# Fitting a helix to a bacterial cAMP-binding domain

How does a helix cover exposed hydrophobic side chains without stranding the charged groups among them? That is the problem posed by this site on a Bacteroidota cAMP-binding domain, of the kind found in CRP or in regulatory subunits of cAMP-dependent protein kinases.

Target sequence: MTESLSKSLAFGGVLNAAEISKVADAFVLRQLKAGDHFIEQYQRSAEMAFIDEGVARVYISGDDLREATMHFLRVNQFAMDIPSFYEDLPATVSIQAVTNMKILVINRTTWHDLCDRVPKLFMLAKMIGEVTFLNKIKDADYLRFGTAKEKYAEFVRRYPDLALSVPLQYIASYLQITPQSLSRLRKRG

Starting binder: MDINEKFKKYKKLYQKAVKELEKSIKNGEDPSPSELRTFVKFSVLFLYYMYKTYFYRNFYKKK

Predicted complex (target, then binder):
């Protein structure tokens, strides 16, 4: 059940086996159906999740009620709203299951207790966060430019699994193109 | 709350936290758990708002 979480916690060799087991045992399995929200924008969330199976999207709703998909989350990635988790503020994003999901969830209080008992966990969390956000910026950077065709081709090349499993409307939102344009591109293929 | 103001806030807090850890290292002292918690918190908040500001600037615009 927690094998993939334990492997992710082993990143960089920071934690020993006993520490990894202690941390992994604090997470609790939860299942989500496609469409379920793990985090809803503007509500407080004191939870962080590790994705064991499935795909989620991270999105925001603007003043005009249009949704903008910031990125997707997949197996072996962590899901949380940083300001809500660390500062108990209203969530700045929504995180919604795109497929059925298995996630491993830990609340803020338990996480902080673990960090006090396993101080190296702070370092691991920082390292994972750095890699995560730098890669998200790199992904966003290359998607700034290009035609709809070029953006979709690159998305498929990088994320063939997402291209198959994510509904067209969410892919189009992420790529900043219309669903009609994306539908035409997929049919020509 | 302005995304740019949030980014500037956490950049300064992160920079301050880095300086405190550098002082501890210079003095041969281990950081306290509280210092580590603060450092990591502001590190991830800084990175988050860096990403969110970048996203808003380049992808979340009205046409």

The binder has 63 residues, and its second helix provides most of the interface. Each candidate makes replacements in the template, the best design so far. All structures and effects here come from a prediction model, and real binding may differ.

## 1. Y10W/F59M

Problem: Binder Tyr10 hydrogen-bonds to target Glu87, while binder Phe59 meets target Ala140, Leu143, Arg144 and Gln176. Can tryptophan and methionine take over?

Solution: The candidate is a much poorer predicted binder, with no reliable placement on the target. Losing the tyrosine hydroxyl may matter, but either replacement could be responsible.

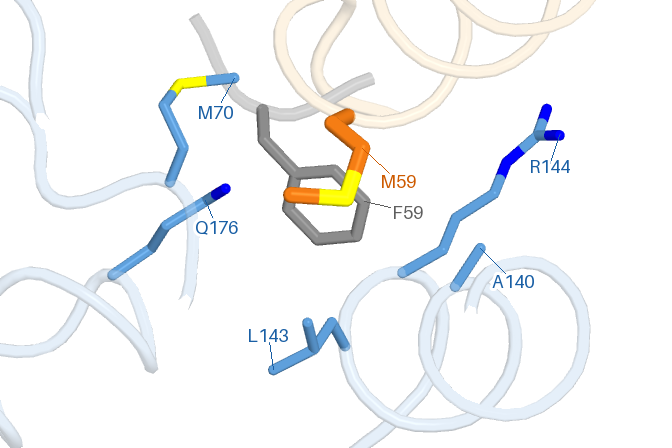
F59M near target Met70, Ala140, Leu143, Arg144 and Gln176, with the old side chain gray, the new one orange and target residues blue. The close-ups each come from a single predicted structure, whose polar contacts are dashed; only those that persist from model to model count as bonds in the text.

## 2. Y10I/Y51L

Problem: Binder Tyr10 engages target Glu87. Binder Tyr51 hydrogen-bonds to target His71 and the Met70 backbone, and touches Phe133, Lys136 and Ile137. Will aliphatic side chains serve?

Solution: A much poorer predicted binder results, and its position is uncertain. Neither new side chain can hydrogen-bond, a plausible cost at both sites.

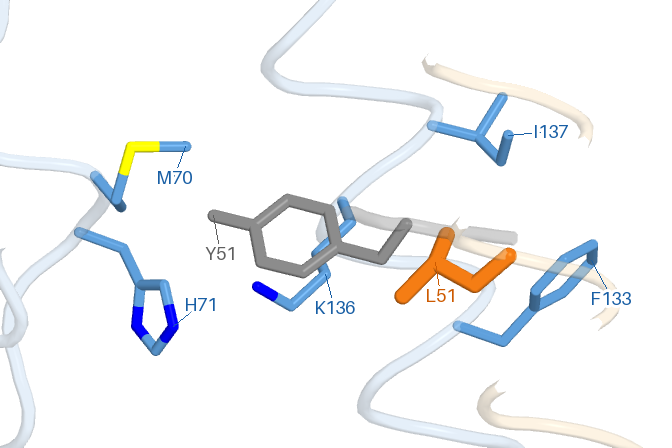
Y51L among target Met70, His71, Phe133, Lys136 and Ile137.

## 3. D2T/F59I

Problem: Binder Asp2 has no lasting target contact, and binder Phe59 lies against target Ala140, Leu143, Arg144 and Gln176. What do threonine and isoleucine change?

Solution: This is a better predicted binder and becomes the template. Binder Thr2 stays free, while Ile59 keeps the ring's partners except target Arg144. A compact hydrophobe may suit this patch, though the two replacements are not separated.

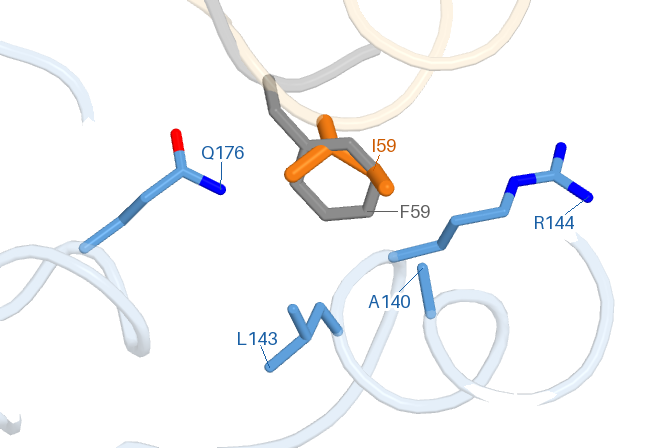
F59I beside target Ala140, Leu143, Arg144 and Gln176.

## 4. Y10R/F39M

Problem: Binder Tyr10 bonds to target Glu87, and binder Phe39 rests against target Lys126. How do arginine and methionine compare?

Solution: They give a much poorer predicted binder that cannot be placed with confidence. Arginine could in principle pair with glutamate, but charge alone may not substitute for tyrosine. F39M could also be at fault.

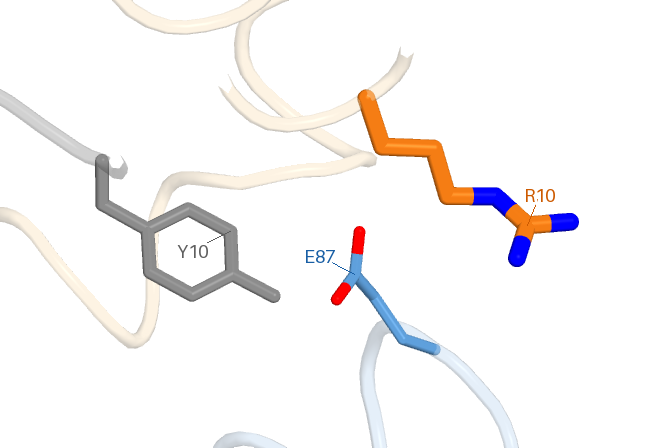
Y10R and target Glu87, with the candidate overlaid on the template's pose.

## 5. L36S/Y60E

Problem: Binder Leu36 grazes target Phe122, and binder Tyr60 contacts target Arg66 and Ala68. What if both become polar?

Solution: The result is a much poorer predicted binder. Binder Ser36 touches target Phe122, but Glu60 finds no steady partner. The binder shifts, and its Leu45 leaves target Ile82 and Pro83. The missing ring may have helped hold it in place.

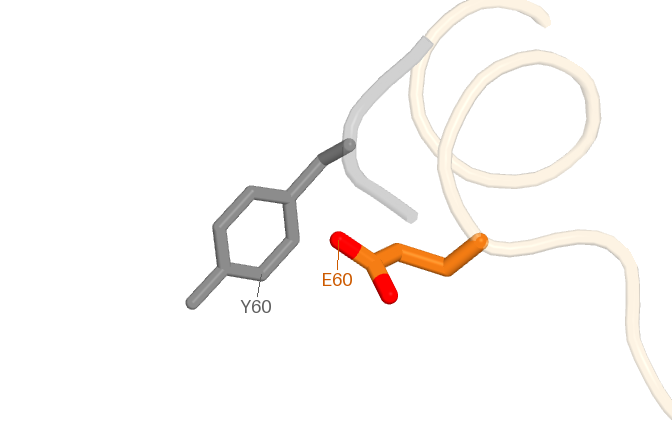
Y60E with the template overlaid on the candidate's pose, where no target residue is near enough to draw.

## 6. V40A

Problem: Binder Val40 touches target Phe122 and Lys126. Is alanine enough?

Solution: This single replacement makes a much poorer predicted binder. Binder Ala40 reaches only target Phe122, while binder Leu45 and Tyr49 both lose target Pro83. Valine's bulk probably helps seat the helix. The template keeps it.

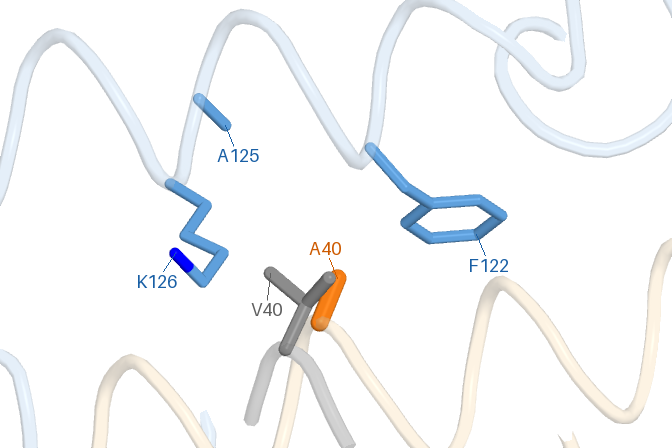
V40A near target Phe122, Ala125 and Lys126.

## 7. K41E/Y48F

Problem: Binder Lys41 leans on target Tyr86. Binder Tyr48 contacts target Ile82, Pro83 and Phe133 and hydrogen-bonds to Thr92. What follows from reversing a charge and removing a hydroxyl?

Solution: The candidate is a much poorer predicted binder, lacking a dependable pose. Phenylalanine cannot make that hydrogen bond, and the new glutamate might repel target Glu87. Either could explain it.

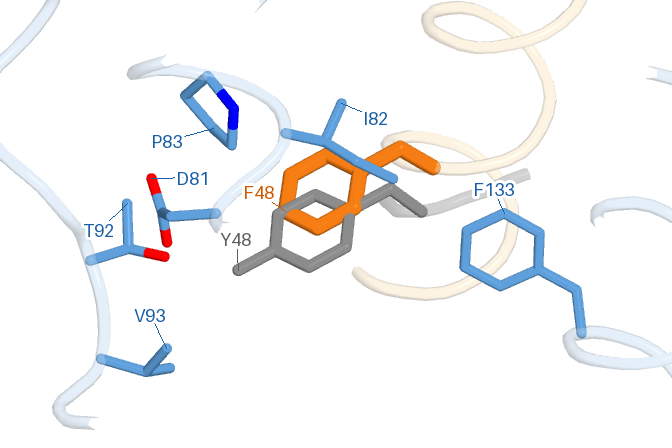
Y48F amid target Asp81, Ile82, Pro83, Thr92, Val93 and Phe133.

## 8. L36I

Problem: Binder Leu36 only brushes target Phe122. Does moving its branch point matter?

Solution: The candidate is a comparable predicted binder, so the template stands. Binder Ile36 sits against target Phe122, but this peripheral contact seems to add little.

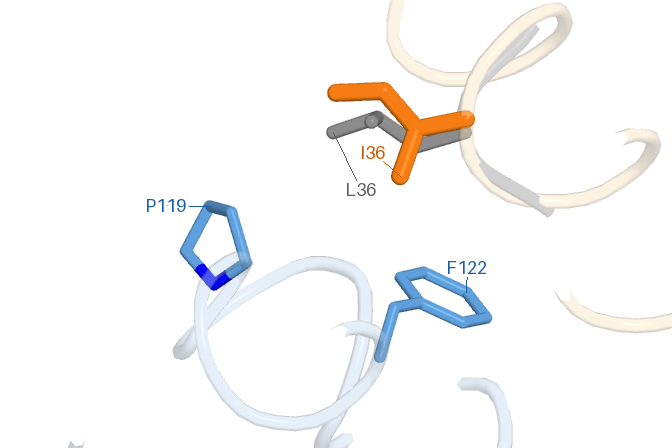
L36I beside target Pro119 and Phe122.

## 9. Y60A/K63L

Problem: Binder Tyr60 touches target Arg66 and Ala68, while the terminal Lys63 has no regular partner. Can hydrophobic bulk move down the tail?

Solution: The move yields a much poorer predicted binder. Binder Ala60 only skims target Ala68 and Gln176, while Leu63 reaches target Ile60 and Ala68. A leucine on a mobile terminus may be weak compensation for the ring.

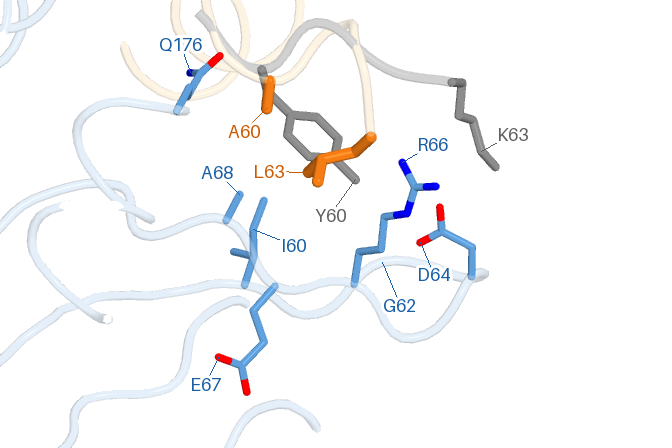
Y60A/K63L near target Ile60, Gly62, Asp64, Arg66, Glu67, Ala68 and Gln176.

## 10. Y56F/Y60E

Problem: Binder Tyr56 meets target Ile60, and binder Tyr60 meets target Arg66 and Ala68. How do phenylalanine and glutamate fare?

Solution: This pair makes a poorer predicted binder. Binder Phe56 retains target Ile60, but Glu60 again goes unpartnered, and binder Asn58 loses its hydrogen bond to target Arg144. Suspicion falls on Y60E, although it is never tested alone.

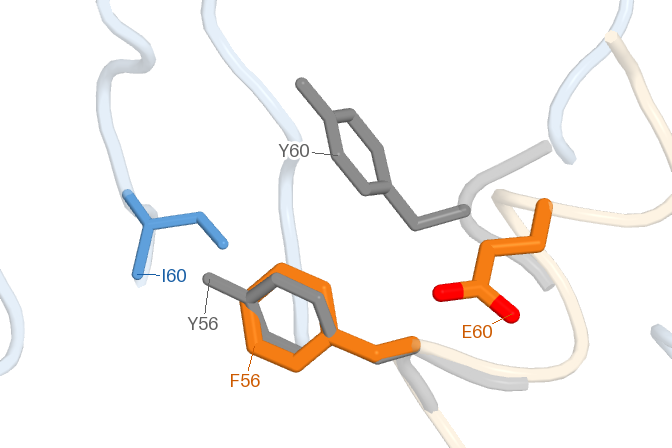
Y56F/Y60E and target Ile60, with the template overlaid on the candidate's pose.

## 11. Y49F

Problem: Binder Tyr49 lies against target Pro83. Does its hydroxyl matter?

Solution: Without it, the design is a poorer predicted binder and is set aside. Binder Phe49 still touches target Pro83, so the contacts leave the difference unexplained.

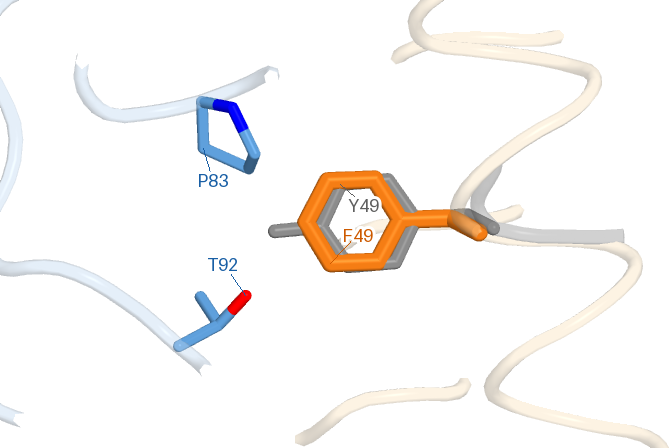
Y49F near target Pro83 and Thr92.

## 12. V44A

Problem: Binder Val44 faces target Ile82 and Tyr86. What happens when it shrinks?

Solution: Alanine gives a better predicted binder, which becomes the template. Binder Ala44 keeps both partners. Binder Tyr14 gains target Lys126 as Val40 loses it, and binder Lys52 gains target Met70. The smaller side chain may let the helix settle more comfortably, and alanine also favors helices.

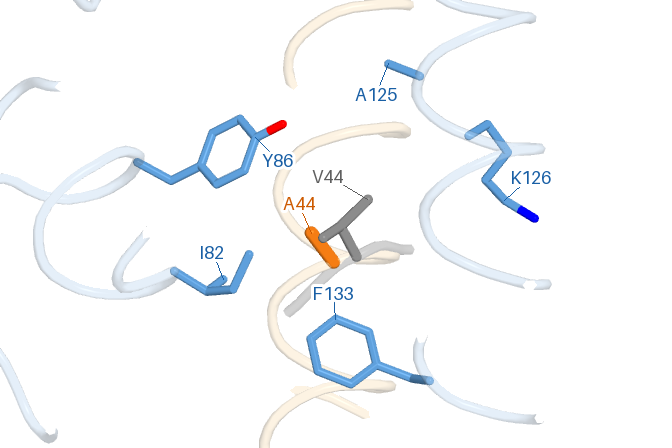
V44A among target Ile82, Tyr86, Ala125, Lys126 and Phe133.

## 13. L36K

Problem: Binder Leu36 now rests on target Phe122. What does a charged side chain do there?

Solution: The candidate is about as good a predicted binder, and leucine stays. Binder Lys36 touches target Phe122 and hydrogen-bonds to the Pro119 backbone, but binder Arg37 loses Phe122. Gains and losses may cancel.

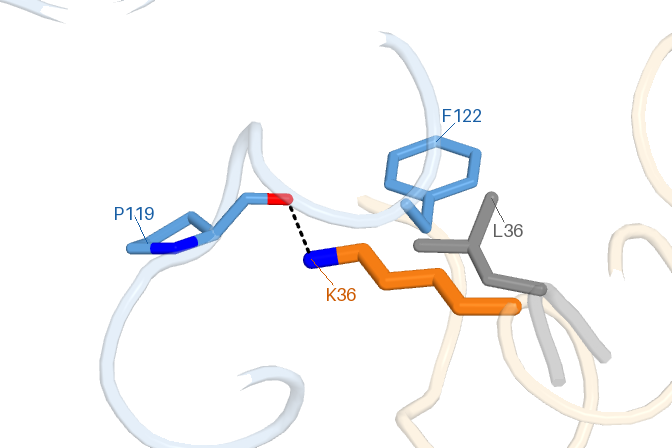
L36K beside target Pro119 and Phe122.

## 14. I3A/L47N

Problem: Binder Ile3 has no persistent target contact, whereas binder Leu47 spans target Glu130 and Phe133. Do alanine and asparagine fit?

Solution: Together they make a much poorer predicted binder. The pose shifts, and binder Asn47 keeps only target Phe133. An amide probably suits that aromatic surface badly, though Ala3, still away from the target, could affect the binder's fold.

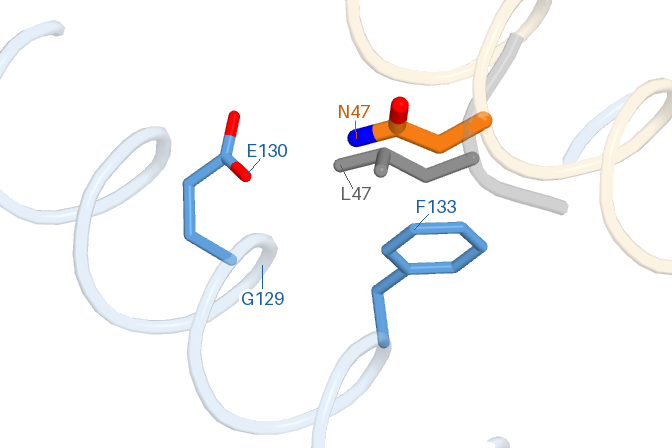
L47N near target Gly129, Glu130 and Phe133.

## 15. I3A/Y56H

Problem: Binder Ile3 sits away from the interface, and binder Tyr56 touches target Ile60. Can alanine and histidine stand in?

Solution: The outcome is a much poorer predicted binder. Neither new residue holds a target contact, and the binder moves. Histidine may be too small and polar for target Ile60, but I3A, shared with the previous candidate, could contribute to both results.

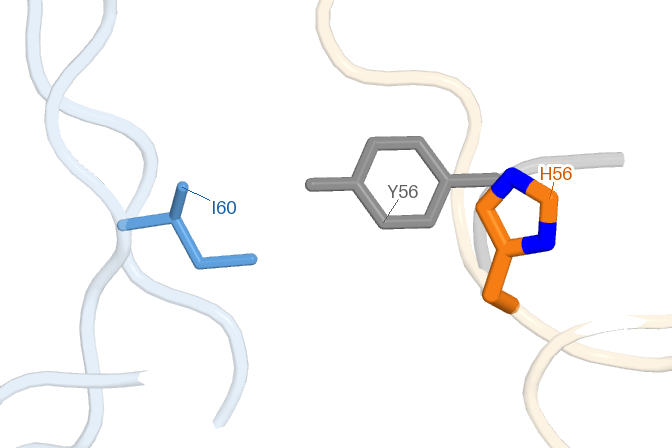
Y56H and target Ile60.

## What this target wants

The best design carries D2T/V44A/F59I. It is a far better predicted binder than the start, with a confidently modelled interface.

Final binder: MTINEKFKKYKKLYQKAVKELEKSIKNGEDPSPSELRTFVKFSALFLYYMYKTYFYRNIYKKK

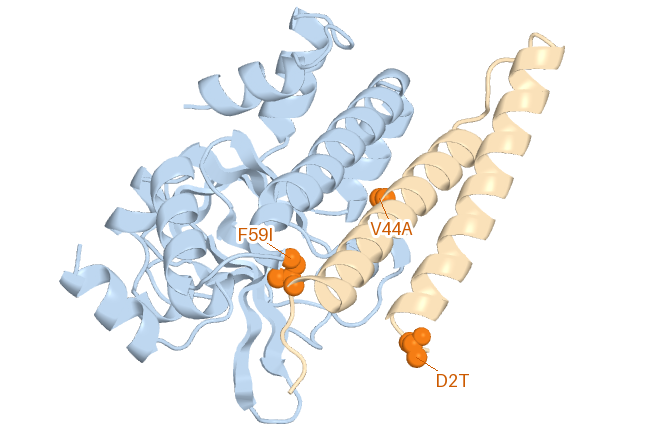
The final complex, with the target pale blue, the binder pale orange and side chains that differ from the start as orange spheres.

The predictions favor a hydrophobic helix face with carefully matched sizes: valine at binder position 40 against target Phe122, alanine at 44 against target Ile82 and Tyr86, and probably leucine at 47 and isoleucine at 59. Binder position 36 accepts leucine, isoleucine or lysine.

They also favor tyrosines that combine packing with hydrogen bonds: binder Tyr10 to target Glu87, Tyr48 to target Thr92, and Tyr51 to target His71 and the Met70 backbone. That evidence comes from paired replacements, as does the case for large rings at binder positions 56 and 60. Only at binder position 49 is tyrosine's advantage isolated.

The changes to avoid, by these predictions, are shrinking binder Val40, stripping those hydroxyls, and putting small or polar side chains where the binder covers target Phe133, Ile60 and Ala68.